The target was a tautomerase family protein from Castellaniella sp., possibly just one domain of it, and the binder was a 125-residue nanobody.

Target sequence: MPFLKIHVAAQRSDEQKTHLVRECAQAVSTALDVPGRVVHVFLNAYGPESALIGQDPAAEMVLYELYLLEGRDTQEKEAAIAALNAVSERCLGVSAQATRSIIHDLARENYGTAGGISALKAGL

Starting nanobody: QVQLVESGGGSVQAGGSLRLSCAASGKTSEINVVGWFRQAPGKEREGVAALIVLLRNKYYADSVKGRFTVSLDNAKNTVYLQMNSLKPEDTALYYCAATTERIPEFLAVEKYSYWGQGTQVTVSA

Structure prediction before any mutation:
């Protein structure tokens, strides 16, 4: 933990998507000052049949969903949002104006850690 | 074996700020949680703030939320407590504490094994 889900409503190569995943993992690790081994990233890509952005079939978007255990302050969350926007622009050429982030702040009882133990019970 | 040394205490007028430091030495790589505690005269020691070292998650007593911030400088093995908007009721001897164990209650005094000597904070009206 953290977990990041990336939703890409843009047609990009597998290489660009792999690069985005790696760069986002680094950005989250740096912004939250956590080791890379605790950061997990998943990407879904959507064609025009599976996404509609503001009624414009040619519009592109990146949506980030970042899942955090509770105990992060506003400044850390703002840094992560800004860093992720910069990665989508750098890696995919998707404007920061076309990128959104949702932060899911999880209570410790709402995150199951490895071995089926909640973060609360594991003392995280 | 972990040693903790607090510094940065002092006197300040209400509304002021102080920054406490907790320097850790010894087997610091084994520390899981660092906590800040305080004890006012005639009262029991109470939890103020805690930081989970690996994930940098932070927990605060309700009485200090929004005013106090705990942080870690891992390169210096030092944990800080930034205390803003100080009130006379914040007057206490402040302790840094650590545990090498995983604990479910981060502000519980009995869960911590290593303690500093304390640093006095006095807030005048």
């Amino acid at each position: 933990m953290p977990f990041l889900k990336i939703h890409v409503a843009a047609q990009r190569s597998d290489e660009q998507k792999t690069h985005l995943v790696r760069e986002c993992a680094q950005a989250v690790s740096t912004a939250l000052d956590v080791p890379g081994r605790v950061v997990h990233v998943f990407l879904n890509a959507y064609g025009p049949e599976s996404a509609l952005i503001g009624q414009d079939p040619a519009a592109e978007m990146v949506l980030y969903e970042l899942y955090l255990l509770e105990g992060r302050d506003t400044q850390e969350k703002e840094a992560a949002i800004a860093a992720l926007n910069a990665v989508s622009e750098r890696c995919l050429g998707v404007s920061a104006q076309a990128t959104r982030s949702i932060i899911h702040d999880l209570a410790r009882e709402n995150y199951g850690t490895a071995g089926g133990i909640s973060a609360l019970k594991a003392g995280l | 074996q972990v040693q903790l040394v607090e510094s940065g205490g002092g006197s300040v007028q209400a509304g002021g700020s102080l920054r406490l430091s907790c320097a850790a030495s010894g087997k610091t790589s084994e520390i899981n949680v660092v906590g800040w505690f305080r004890q006012a005269p005639g009262k029991e020691r109470e939890g103020v703030a805690a930081l989970i070292v690996l994930l940098r998650n932070k927990y605060y007593a309700d009485s200090v939320k929004g005013r106090f911030t705990v942080s870690l400088d891992n390169a210096k093995n030092t944990v800080y407590l930034q205390m803003n908007s100080l009130k006379p009721e914040d007057t206490a001897l402040y302790y840094c504490a650590a545990t090498t164990e995983r604990i479910p209650e981060f502000l519980a005094v009995e869960k911590y094994s290593y303690w500093g000597q304390g640093t006095q904070v006095t807030v005048s009206a």

The site included the target's Asp33 to Val38 stretch, the Leu69 to Glu76 stretch, Arg108 and the chain's end at Leu124. The nanobody met it with CDR2 (positions 52 to 59 here) and CDR3 (102 to 113), numbered sequentially along the chain. Nothing was assayed, so every structure and binding effect below is a model's prediction. Each variant was compared with the parent sequence, meaning the best design up to then.

The first variant combined L54F and I103L. Leu54 lay against the target's Pro35, while Ile103 grazed its Gly123. Predicted affinity was preserved, and the parent sequence stayed. Phe54 extended to the target's Arg37 and Val38, and Leu103 remained peripheral, so touching more surface brought no evident benefit.

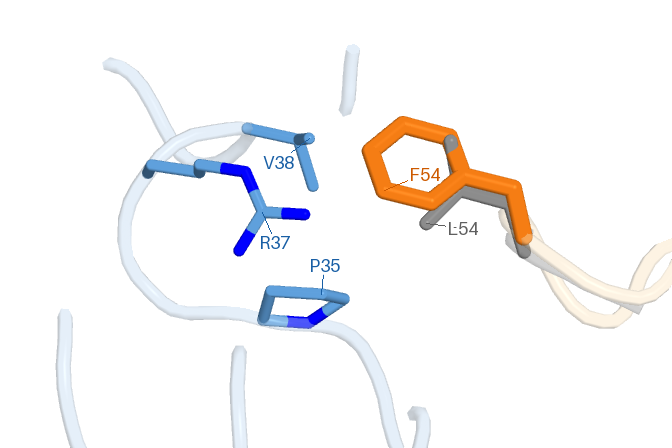
L54F beside the target's Pro35, Arg37 and Val38, with the old side chain gray, the new one orange and target residues blue. Dashes in these pictures mark polar contacts in a single prediction; the text goes by what most predictions agree on, which may be fewer bonds.

Next came P104V and Y112F. The backbone of Pro104 hydrogen-bonded to the target's Arg108, and Tyr112 had no consistent contact. The computed verdict was impairment, and the pair was dropped. No reliable binding geometry emerged. Proline's ring may have helped position that backbone, although the Tyr112 substitution could also have mattered.

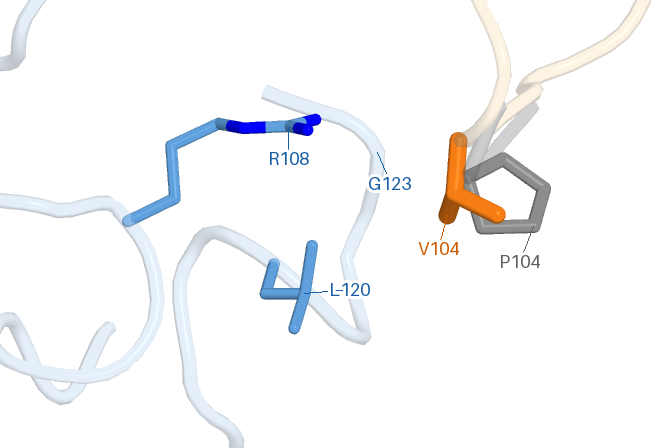
P104V with the target's Arg108, Leu120 and Gly123.

Y59F was paired with F106L. Tyr59 rested on the target's Glu70 and Arg108 and hydrogen-bonded to its Leu124 backbone, while Phe106 covered Arg108, Gly123 and Leu124. Incorporating both boosted predicted affinity, making this the parent sequence. Phe59 kept the packing without the hydrogen bond, Leu106 touched only Arg108, and the binder's Ile52 now reached the target's Leu124. Perhaps the trimmed side chains let that end of the target settle more comfortably.

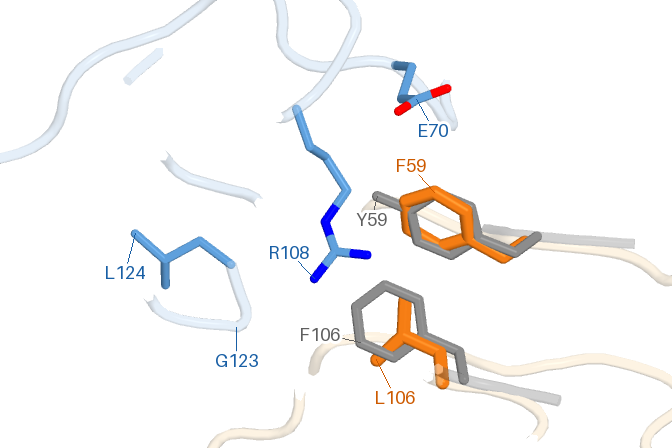
Y59F and F106L with the target's Glu70, Arg108, Gly123 and Leu124.

K58L and I103V followed. Lys58 formed salt bridges with the target's Asp73 and Glu76 and a backbone hydrogen bond with Gly71, despite lying near the positive Arg72. Ile103 brushed the target's Arg108 and Gly123. In the model this was a large setback, and neither was kept. The complex could not be placed with confidence. Leucine cannot pair with carboxylates, so losing the lysine was the likelier cause.

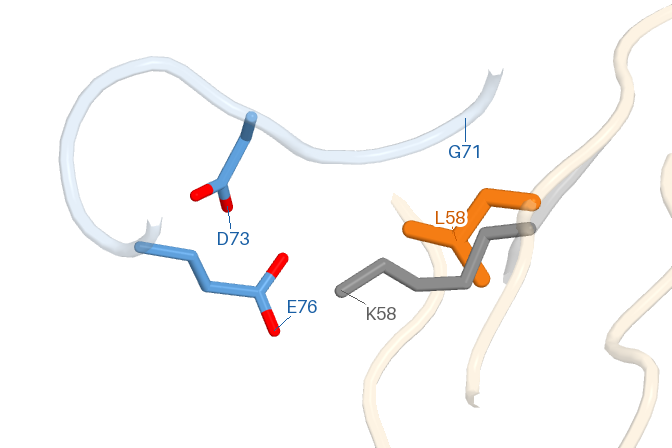
K58L with the target's Gly71, Asp73 and Glu76.

Another variant carried R56A and L106K. Arg56 engaged the target's Asp33 through packing, a salt bridge and a hydrogen bond to its backbone, and Leu106 leaned on the target's Arg108. Predicted association was strongly disfavored relative to the parent sequence, which stood. No dependable pose was found. Alanine could not replace the arginine's reach, and lysine would bring positive charge toward Arg108, so either could have hurt.

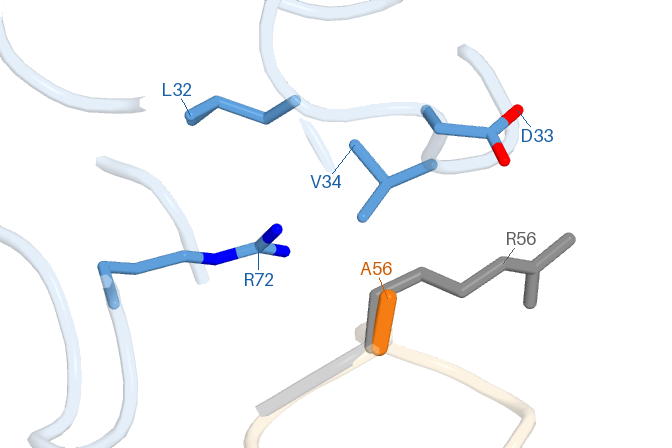
R56A, laid onto the earlier design's pose, with the target's Leu32, Asp33, Val34 and Arg72.

N57P was tried with the reversion F59Y. Asn57 sat against the target's Gly71, and Phe59 against its Glu70 and Arg108. The result was a predicted affinity loss, so both were discarded. Pro57 moved to the target's Leu69, Tyr59 had no lasting contact, and the binder's Lys58 lost its backbone bond to Gly71. CDR2 appeared to have shifted, also bringing its Arg56 near the target's like-charged Arg72.

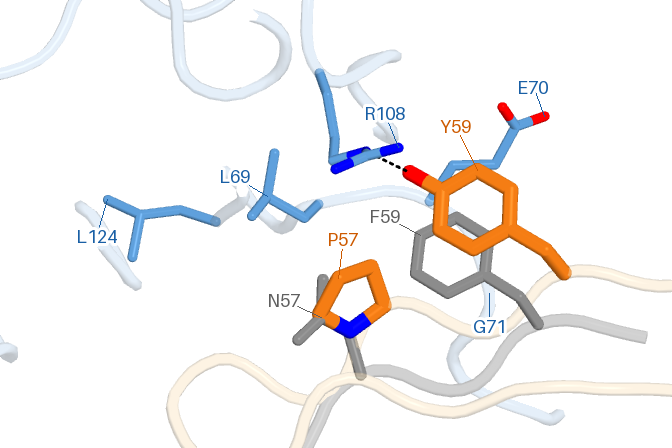
N57P and F59Y with the target's Leu69, Glu70, Gly71, Arg108 and Leu124.

N57P then appeared with P104E, replacing the asparagine beside the target's Gly71 and the proline whose backbone bonded to its Arg108. Modelled affinity held level, leaving the parent sequence in place. Pro57 touched the target's Leu69 and Arg108, while Glu104 kept the backbone bond and packed against Leu120 and Lys121. However, the binder's Leu55 and Lys58 lost their backbone bonds to the target's Arg72 and Gly71. Gains in CDR3 may have offset a disturbed CDR2.

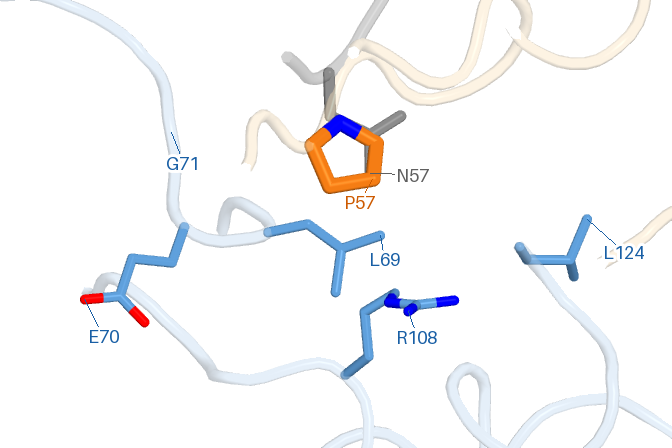
N57P with the target's Leu69, Glu70, Gly71, Arg108 and Leu124.

L54Y and L55V changed neighboring leucines. Leu54 contacted the target's Pro35 and Val38, while Leu55 contacted Val38 and Leu124 and bonded through its backbone to Arg72. The predicted verdict was severe impairment, and the variant was set aside. Its placement was uncertain. A larger, more polar ring next to a shorter, branched side chain may have fitted this nonpolar patch poorly.

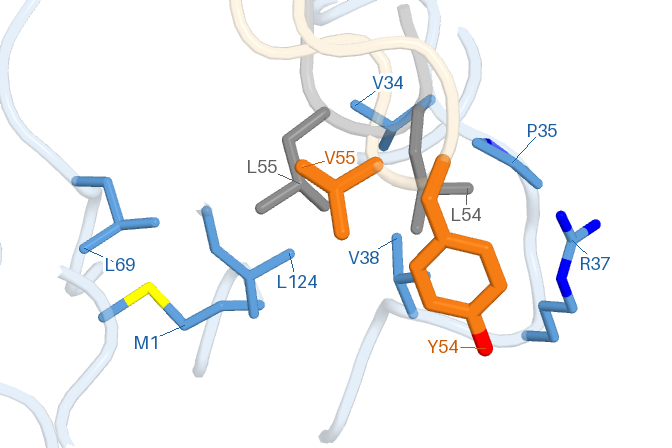
L55V and L54Y with the target's Met1, Val34, Pro35, Arg37, Val38, Leu69 and Leu124.

R56K came with I103P. Arg56 still held the target's Asp33, salt bridge included, and Ile103 only skimmed its Arg108 and Gly123. Together they raised predicted affinity and were carried forward. Lys56 retained the packing and the bond to Asp33's backbone, though not the salt bridge, and Pro103 stayed marginal. The contacts did not explain the gain, but proline may have stiffened CDR3 usefully.

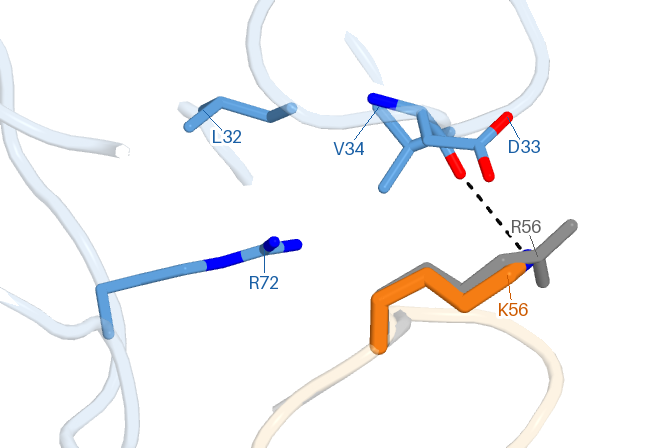
R56K with the target's Leu32, Asp33, Val34 and Arg72.

F59Y returned alongside S113D. Phe59 lay on the target's Glu70 and Arg108, whereas Ser113 made no regular contact. This was a computed setback, and the parent sequence was retained. Tyr59 kept the packing and added hydrogen bonds to the target's Glu70 and Leu124 backbones, while Asp113 stayed out of the interface. Burying a hydroxyl costs it its water, which new bonds may not repay. That fitted the earlier comparisons at position 59, although none isolated it.

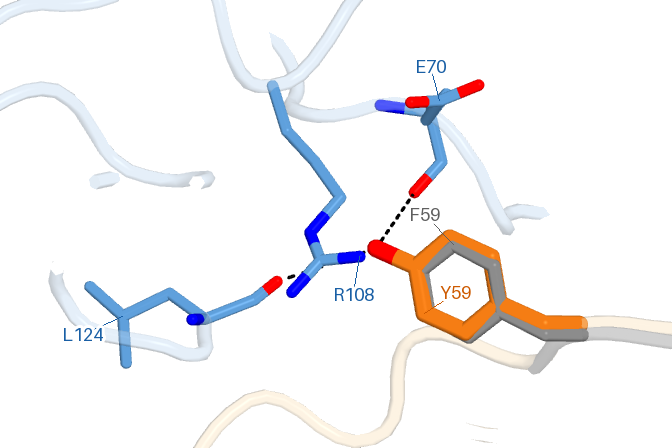
F59Y with the target's Glu70, Arg108 and Leu124.

L54W and K58N replaced the leucine on the target's Pro35 and Val38 and the lysine bridging its Asp73 and Glu76. The model heavily favored the parent sequence, so neither survived. There was no trustworthy pose. Asparagine is polar but short and uncharged, probably a poor partner for the acidic pair, and tryptophan may have been too bulky.

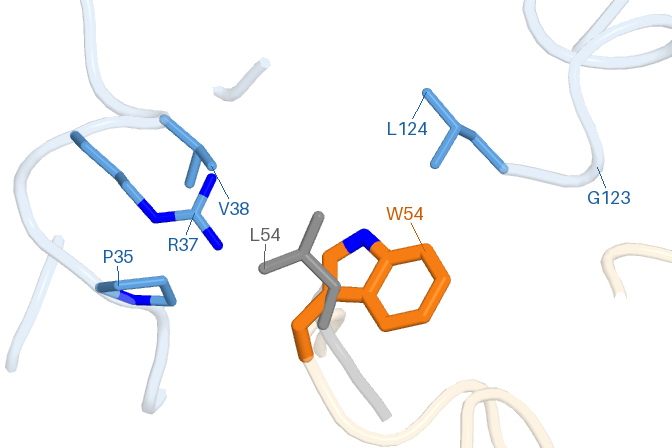
L54W, laid onto the earlier design's pose, with the target's Pro35, Arg37, Val38, Gly123 and Leu124.

L54Y with K58A altered the same nonpolar contact and salt bridges. Predicted affinity showed a large loss, and the variant was rejected. Again the binder found no convincing position. Every replacement of Lys58 had removed its charge and fared badly, which pointed to those salt bridges, though each came with another substitution.

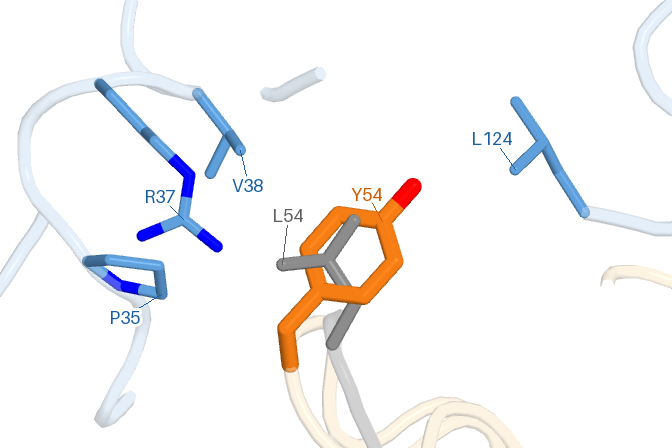
L54Y with the target's Pro35, Arg37, Val38 and Leu124.

N57G was combined with L106P. Asn57 touched the target's Gly71 and hydrogen-bonded to its Glu70 backbone, and Leu106 rested on its Arg108. With these substitutions, predicted affinity climbed, giving a new parent sequence. Gly57 and Pro106 made only glancing contact with those same residues. The benefit may therefore have come from loop shape, since glycine permits backbone angles that other residues resist and proline limits motion.

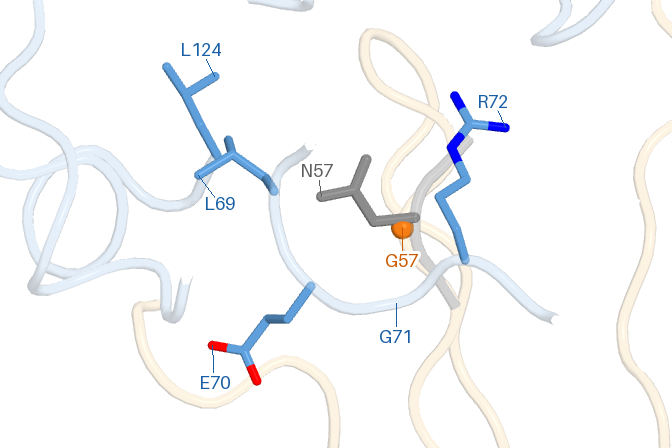
N57G with the target's Leu69, Glu70, Gly71, Arg72 and Leu124.

L54D and P103T came next, with Leu54 packed against the target's Pro35 and Pro103 just reaching its Gly123. The modelled verdict was major impairment, and both were dropped. Asp54 gained a salt bridge with the target's Arg37 but gave up Pro35, while Thr103 remained peripheral. The charge pair may have been a poor trade for nonpolar packing, and CDR3 may also have loosened.

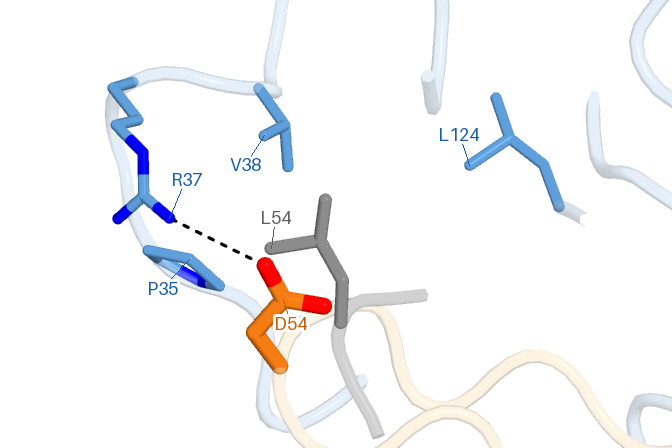
L54D with the target's Pro35, Arg37, Val38 and Leu124.

I52T was paired with K56S. Ile52 contacted the target's Leu124, and Lys56 lay along its Asp33, bonding to the backbone. Incorporating them sharply reduced predicted affinity, so the parent sequence remained. The model settled on no credible arrangement. Threonine offers less nonpolar surface, and serine, like alanine before it, was probably too short to reach Asp33.

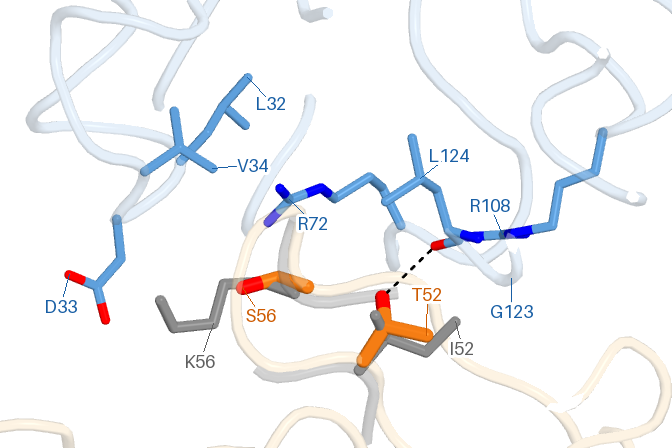
K56S and I52T with the target's Leu32, Asp33, Val34, Arg72, Arg108, Gly123 and Leu124.

L54K and G57L replaced the leucine against the target's Pro35 and the glycine skirting its Glu70 and Gly71. The prediction was a serious setback, and neither was adopted. Lys54 turned to the target's Leu124, and Leu57 met Leu69 and Arg72. The binder's Lys56 traded its bond to the target's Asp33 backbone for a salt bridge, Phe59 left the target's Arg108, and Arg102 reached its Ala122 and Gly123. The new contacts looked like signs of a displaced interface.

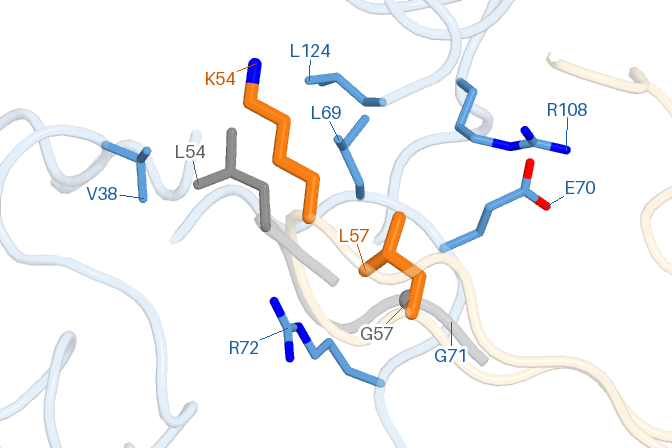
G57L and L54K with the target's Val38, Leu69, Glu70, Gly71, Arg72, Arg108 and Leu124.

L54I went in with P106S. Leu54 sat on the target's Pro35, and Pro106 lightly touched its Arg108. Computed association was far less favorable than for the parent sequence, which was kept. No pose was well supported. Isoleucine branches closer to the backbone than leucine, and serine lacks proline's restraint, so either might have changed a loop's shape.

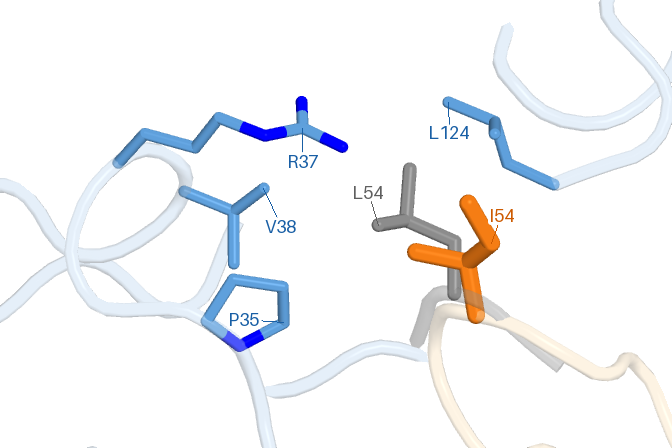
L54I with the target's Pro35, Arg37, Val38 and Leu124.

L55V was tried with P104W. Leu55 nestled among the target's Met1, Val38 and Leu124, with its backbone bonded to Arg72. Pro104 touched the target's Leu120 and bonded to Arg108. The outcome was a large predicted affinity loss, and the pair was discarded. Both backbone bonds persisted, and Trp104 added the target's Lys121, but Val55 exchanged Met1 and Val38 for Leu69. Valine may have been too short for that pocket, although tryptophan's bulk could have contributed.

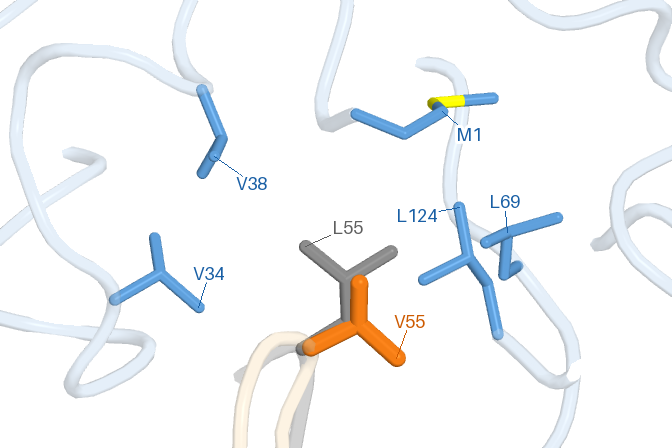
L55V with the target's Met1, Val34, Val38, Leu69 and Leu124.

The best design overall was the parent sequence established by N57G and L106P. Relative to the start it carried R56K, N57G, Y59F, I103P and F106P, and it was predicted to bind far better, with a confidently modelled interface.

Final nanobody: QVQLVESGGGSVQAGGSLRLSCAASGKTSEINVVGWFRQAPGKEREGVAALIVLLKGKFYADSVKGRFTVSLDNAKNTVYLQMNSLKPEDTALYYCAATTERPPEPLAVEKYSYWGQGTQVTVSA

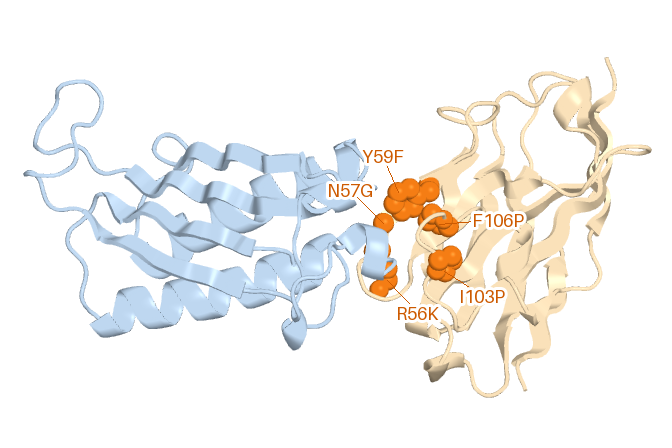
The whole final complex, with the target pale blue, the binder pale orange and side chains that differ from the start as orange spheres.

Since substitutions always came in pairs, preferences at single positions remain inferences. The predictions favored an interface carried mainly by CDR2, with nonpolar Ile52, Leu54 and Leu55 covering the target's Met1, Pro35, Val38 and Leu124. They favored a long, basic side chain at binder position 56 for the target's Asp33, lysine at 58 for its Asp73 and Glu76, and phenylalanine at 59 against its Glu70 and Arg108. Glycine at 57 and prolines at 103 and 106 seemed to serve loop shape, while Pro104 offered a backbone bond to the target's Arg108, a role glutamate could also fill.

The predictions argued against removing the charge at binder position 58, shortening 55 or 56, making 52 polar or restoring the hydroxyl at 59. At 54, only phenylalanine appeared tolerable in place of leucine, with charged residues, isoleucine, tyrosine and tryptophan all occurring in much poorer variants. Overall, they favored keeping the CDR2 packing and backbone bonds intact over adding bulk or extra polar contacts.